# Mutations in a minibinder against a PIN domain-containing protein

The target is a PIN domain-containing protein from the Microgenomates group.

Target sequence: MDRVVLDTDTLIDYSKGYAPWIDTAMQTGSIRPVLPTIVIAEFFASKTLDDPYEIEVADRTFALFDRQDLTEPIAKTLGGLLRHKTYPVGAGTADLIIAATALSLQAPLATRNTAHFRSIPGLAFFPKVLP

Starting binder sequence: MIDLDALTNAELERLLDYSKKMYFTYSVALRQGLLGGRERREARRQKEAHIDAAVAISDVLERNARQ

Predicted complex (target, then binder):
């Protein structure tokens, strides 16, 4: 079962019902989506999460996925990106942590915005977006 | 009713995987739009029951990890 790292926009799309390929992939077991915990931080940055009901909905969504903390190996990978400045113009810290997670896990990144991540060396993208 | 606190982490992980798989199975079926009224209501009920189970199992696993 191949791991695929989800970015924040992909998780948001899924939460709104726009990423049906995730349902299919999870049902068939074709891939194993992995959610970096920094993505949870970005999801929780929305003011809609001041509502306890929206917190409950978000927590139920996160329970569906394996979550990956920023571990020491991932942090070392991130340090390398920062040291060599091999990241896209305008990349935020969350983007770099997500990329470092994918690199450290040797897993592709599922994103609708590959241009945003394209300059990061060795980063693979998930091209199998299936219905 | 299964007592989740009586299960090993290995058993809990298997139950979690099953609940997730069932949730996504019903989610796909509902998205396809081929279910009639009674079947659609049952699929929604099952989808909700399985995500509730996944949350409960995840909570126990998290507590066990904290000891």
């Amino acid at each position: 079962m191949d791991r695929v790292v989800l970015d924040t926009d992909t998780l948001i799309d899924y939460s709104k019902g726009y990423a049906p390929w995730i349902d299919t992939a999870m049902q068939t077991g074709s891939i194993r989506p992995v959610l970096p915990t920094i993505v949870i931080a970005e999801f929780f940055a929305s003011k809609t999460l001041d509502d306890p009901y929206e917190i409950e909905v978000a927590d139920r969504t996160f329970a569906l996925f394996d979550r990956q903390d920023l571990t020491e190996p991932i942090a070392k990978t991130l340090g390398g990106l920062l040291r060599h400045k091999t990241y896209p113009v305008g990349a935020g810290t969350a983007d770099l942590i997500i990329a470092a997670t994918a690199l450290s896990l040797q897993a592709p990144l599922a994103t609708r915005n590959t241009a945003h991540f394209r300059s990061i060396p060795g980063l693979a993208f998930f091209p199998k977006v299936l219905p | 009713m299964i007592d989740l606190d009586a299960l090993t982490n290995a058993e809990l992980e298997r139950l979690l995987d099953y609940s997730k798989k069932m949730y996504f199975t019903y989610s796909v079926a509902l998205r396809q739009g081929l279910l009639g009224g009674r079947e659609r209501r049952e699929a929604r009920r099952q989808k909700e029951a399985h995500i509730d189970a996944a949350v409960a199992i995840s909570d126990v696993l998290e507590r066990n990890a904290r000891q």

Nothing here is measured in the laboratory: every structure and outcome is a computed prediction.

1. K20M + T25L gives a large predicted loss. In the binder's first helix, K20 lies against target L64 and forms a salt bridge with target D66, while T25 only grazes target Q27. Methionine keeps a long chain but lacks the charge for that bridge, a plausible cause. The variant cannot be placed reliably on the target.

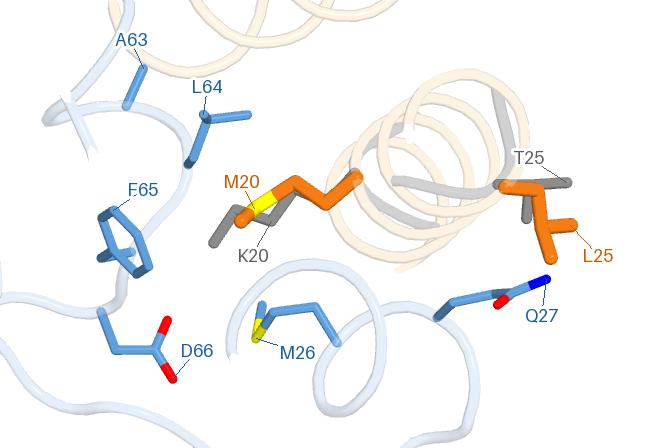
K20M + T25L near target Q27, L64 and D66, overlaid on the parent pose, with old side chains gray, new ones orange and target residues blue. Here and below, any dashes link polar atoms that lie close in one sampled model; the text follows the consensus of the predictions, so the two can differ.

2. With F24L + S27Y, predicted binding falls sharply. The binder's F24 ring nestles among target D23, M26, Q27 and L64, and its S27 hydrogen-bonds to target D23. Leucine may fill that space poorly, and tyrosine may be too bulky to replace the serine.

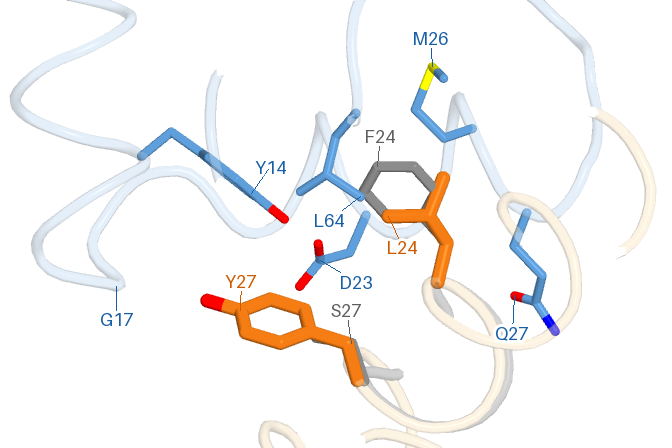
F24L + S27Y on the parent pose, beside target D23, M26, Q27 and L64.

3. K20H + F24K also brings a large predicted loss. Histidine is shorter than lysine and mostly neutral, so it is a doubtful partner for target D66. The new lysine puts a charge where the ring met the nonpolar target residues M26 and L64.

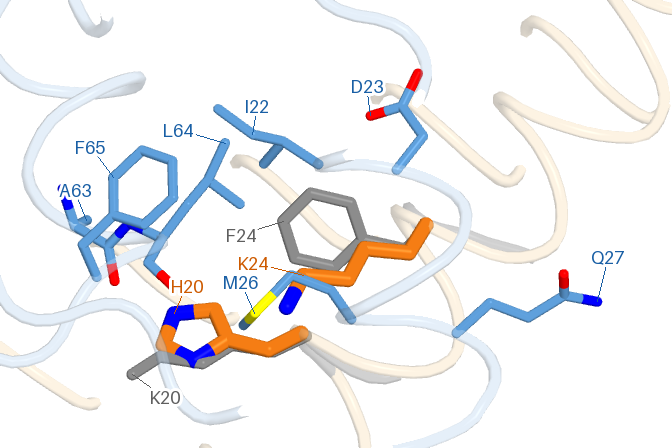
K20H + F24K overlaid on the parent pose, near target M26, L64 and F65.

4. The predicted loss for K20P + R31I is severe. Binder R31 forms a salt bridge with target D23, hydrogen-bonds to the backbone of target G17 and rests against target P20. Isoleucine can make neither polar contact, while proline gives up the bridge to target D66 and may distort the first helix.

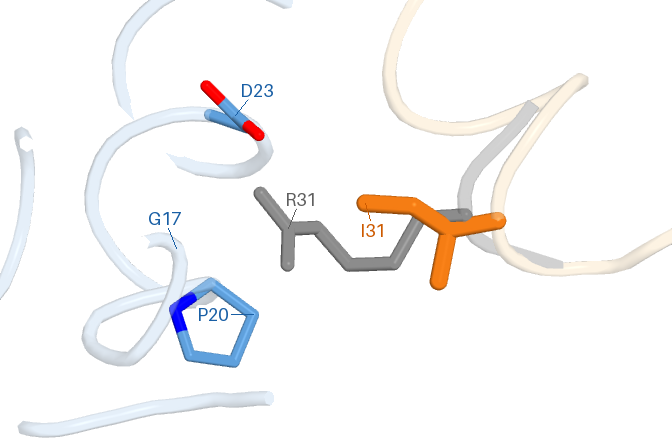
R31I on the parent pose, with target G17, P20 and D23.

5. K21Q + D52Q produces a large predicted loss. Binder K21 only brushes target Q27, whereas D52, on the second helix, pairs with target R60. Glutamine is both neutral and longer than aspartate, but it could still hydrogen-bond, so the contacts do not fully explain the drop.

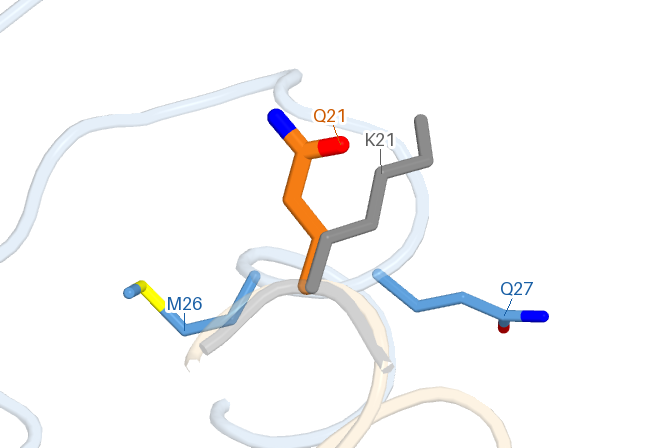
K21Q near target M26 and Q27, superimposed on the parent pose.

6. For K20L + E48Y, the result is a steep predicted loss. Binder E48 is another partner of target R60, so this variant removes a salt bridge from each helix. Nonpolar contact from leucine and tyrosine apparently does not compensate.

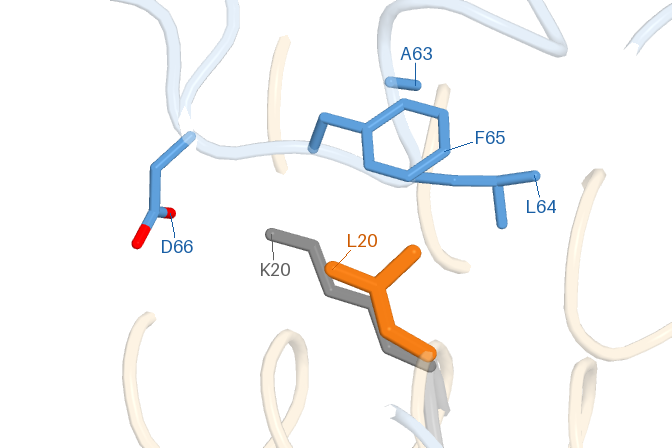
K20L on the parent pose, beside target L64 and D66.

7. R31N + E48Q leads to a large predicted loss. Both new side chains remain polar, but neither can form the old salt bridges, to target D23 and R60 respectively. Asparagine probably also lacks the reach to touch target G17.

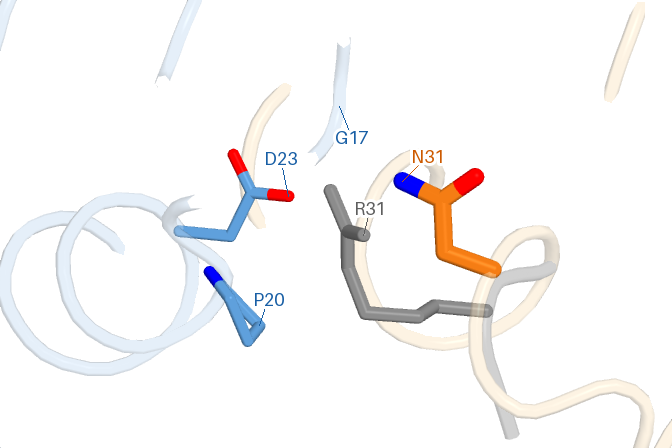
R31N overlaid on the parent pose, with target G17, P20 and D23.

8. A heavy predicted loss follows K21F + I51T. Binder I51 lies against target R60 and L64, and the smaller, more polar threonine would offer them less hydrophobic surface. The new phenylalanine, at the edge of the interface, may also contribute.

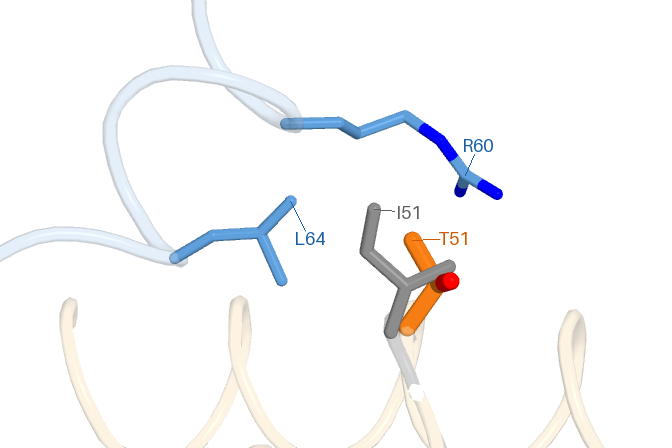
I51T on the parent pose, next to target R60 and L64.

9. K20V + R31K results in a large predicted loss. Valine cannot pair with target D66 and is less suited to a helix. Lysine keeps the charge facing target D23 but lacks arginine's broad hydrogen-bonding head. Because the mutations come together, lysine's own effect is unknown.

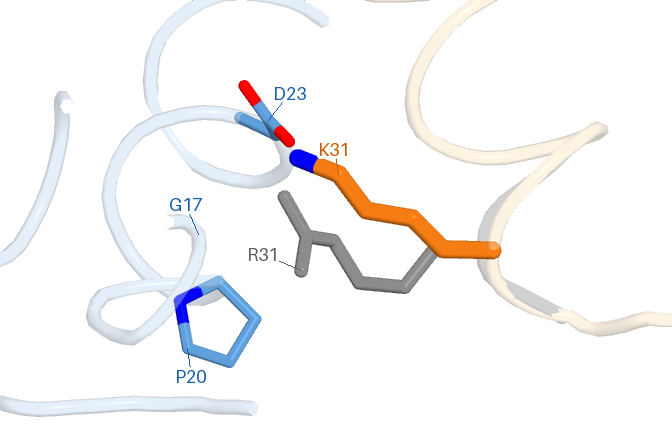
R31K superimposed on the parent pose, near target G17, P20 and D23.

10. K20G + T25G causes a deep predicted loss, leaving no dependable binding geometry. The side chain that reached target L64 and D66 is gone, as is the light touch on target Q27. The flexible glycines may also loosen the first helix.

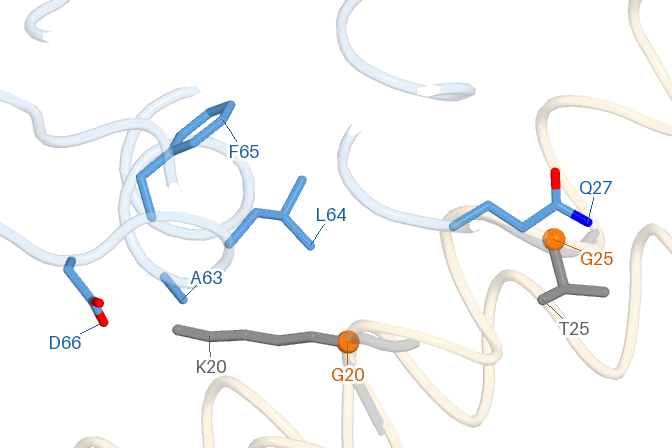
K20G + T25G on the parent pose, with target Q27, L64 and D66.

11. With Y23E + V28N, the predicted loss is large. Binder Y23 leans on target L64, and binder V28 sits against target D23 and Q27. Replacing a ring with a carboxylate and a hydrocarbon with an amide probably makes this close packing less favorable.

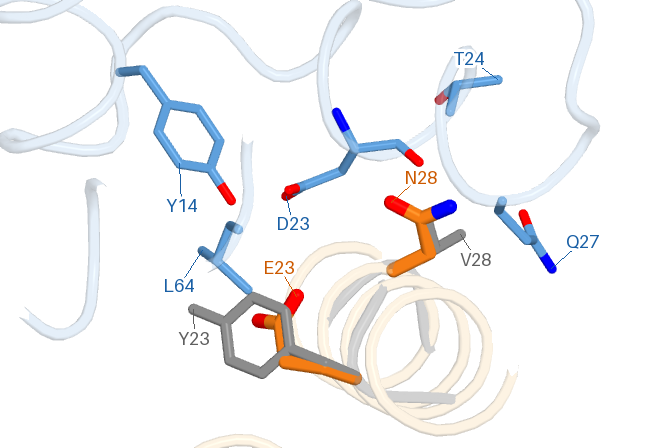
Y23E + V28N overlaid on the parent pose, near target D23, Q27 and L64.

12. S58V + E62D gives a predicted gain. Neither of the old residues, both on the binder's second helix, makes lasting contact with the target. Now V58 rests against target A63, a natural match of small nonpolar groups, and D62 forms a salt bridge with target R67. The shorter acid may hold its charge in a better position. The gain probably reflects this extended interface, though neither mutation is tested alone. Both enter the parent sequence.

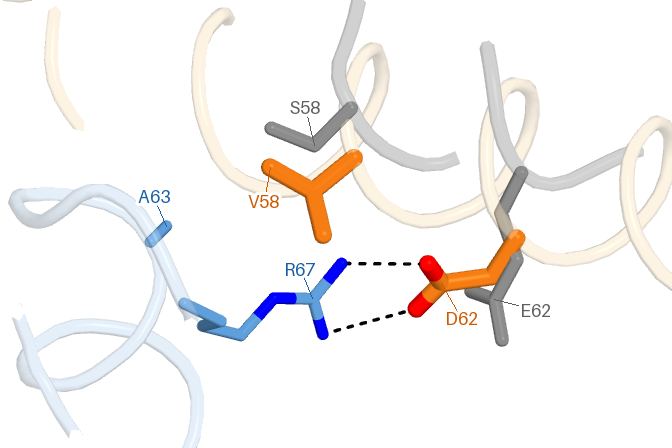
S58V + E62D with target A63 and R67.

13. Against the new parent sequence, K20Y + I51E shows a large predicted loss. Tyrosine cannot keep the salt bridge to target D66. Glutamate might be attracted to target R60, but it also puts a charge beside target L64, where isoleucine supplied nonpolar contact.

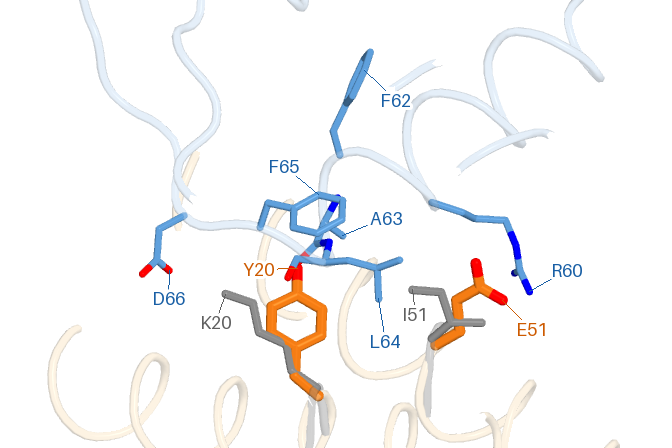
K20Y + I51E on the parent pose, near target R60, L64 and D66.

14. K20R + D52N brings a large predicted gain. Binder R20 keeps lysine's contact with target L64 and its salt bridge to target D66. It adds hydrogen bonds to the backbone of target A63, L64 and F65, and both it and binder F24 now touch target F65. Arginine's guanidinium group can donate hydrogen bonds in several directions, which suits a cluster of backbone carbonyls. Binder N52 meets target R60 through a hydrogen bond in place of the salt bridge. The new contacts suggest arginine as the main contributor, but no variant isolates it. Both mutations join the parent sequence.

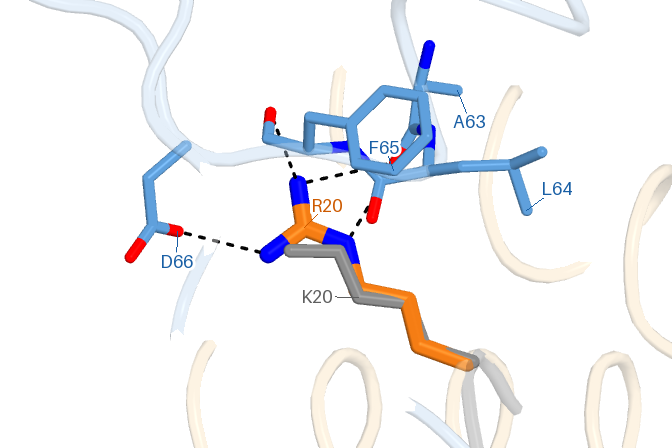
K20R with target A63, L64, F65 and D66.

15. R20Q + E48D yields a large predicted loss. Glutamine can donate hydrogen bonds but lacks the charge and length with which arginine engages target D66 and the adjacent backbone. Aspartate keeps its charge, yet may fall short of target R60.

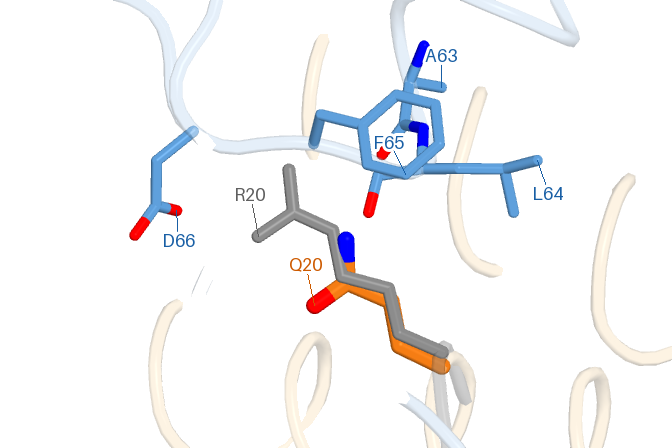
R20Q on the parent pose, beside target A63, L64, F65 and D66.

16. Predicted binding drops steeply with R20T + R31E. Threonine is probably too short to reproduce the bonds to target residues A63 through D66. In this parent sequence, binder R31 still touches target P20 and pairs with target D23, which a glutamate would be expected to repel.

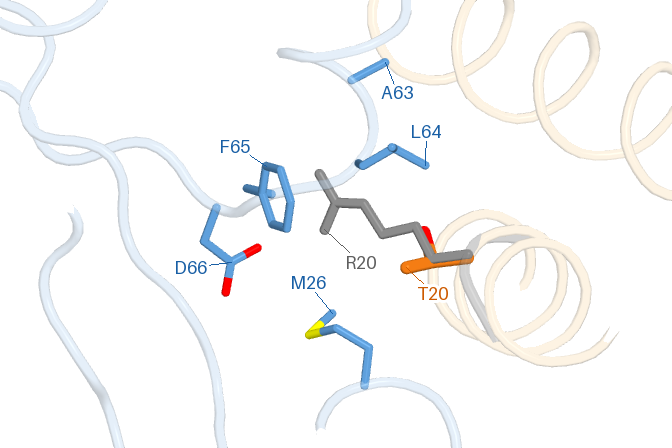
R20T overlaid on the parent pose, near target L64, F65 and D66.

17. F24N + D62N incurs a large predicted loss. A small amide replaces the ring lodged among target D23, M26, Q27, L64 and F65, probably leaving a gap. Asparagine at binder position 62 also gives up the salt bridge to target R67.

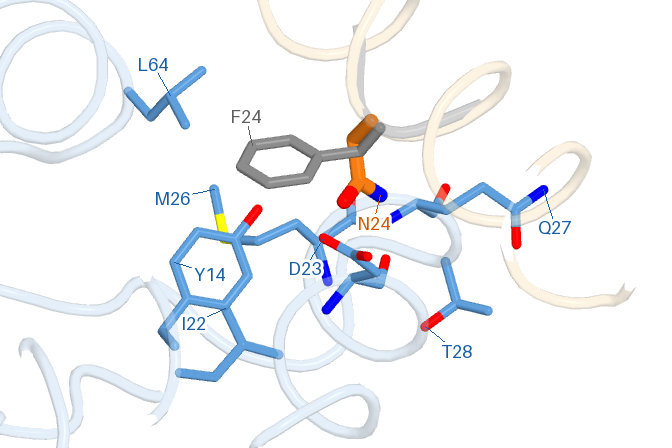
F24N on the parent pose, among target D23, M26, Q27 and L64.

18. K21R + R31A gives a large predicted loss. The first mutation conserves the charge at a position that only skims target Q27. The likelier cause is alanine, which cannot pair with target D23 and offers little surface to target P20.

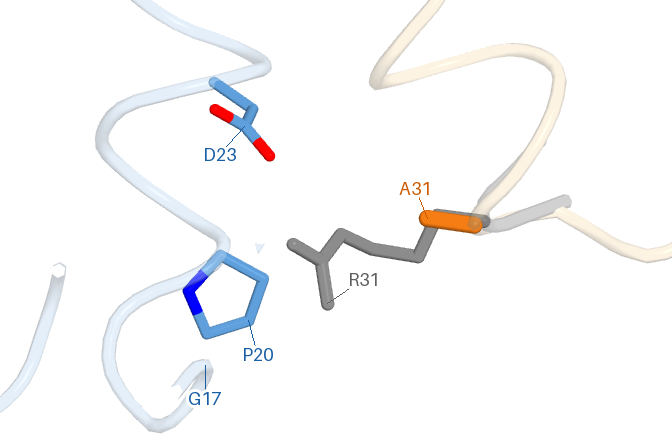
R31A superimposed on the parent pose, with target G17, P20 and D23.

The best design is variant 14, which carries K20R + D52N + S58V + E62D relative to the start. It has a confidently modelled interface and a large predicted gain over the starting binder.

Final binder sequence: MIDLDALTNAELERLLDYSRKMYFTYSVALRQGLLGGRERREARRQKEAHINAAVAIVDVLDRNARQ

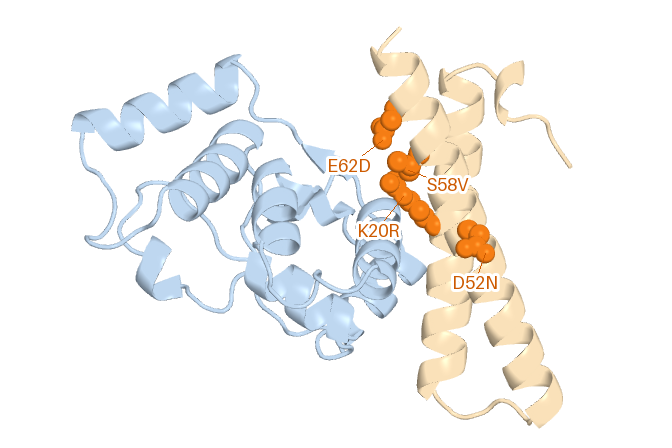
The whole final complex, with the target pale blue, the binder pale orange and the side chains that differ from the start as orange spheres.

The predictions favor a binder that covers a nonpolar patch around target L64 and meets the surrounding charges with complementary side chains. On the binder's first helix, this means an aromatic F24 against target M26, L64 and F65, flanked by Y23 and V28. Arginine is favored at binder position 20, where it reaches both target D66 and the neighboring backbone. Target D23 is met by the binder's R31 and small, polar S27.

On the second helix, the favored design surrounds target R60 with acidic E48, polar N52 and nonpolar I51 and V55. It extends the interface with V58 against target A63 and D62 opposite target R67.

The predictions argue against uncharged residues at binder position 20, smaller or polar replacements for F24 and I51, and giving up R31. Because every variant carries two mutations, these preferences for individual positions remain inferences.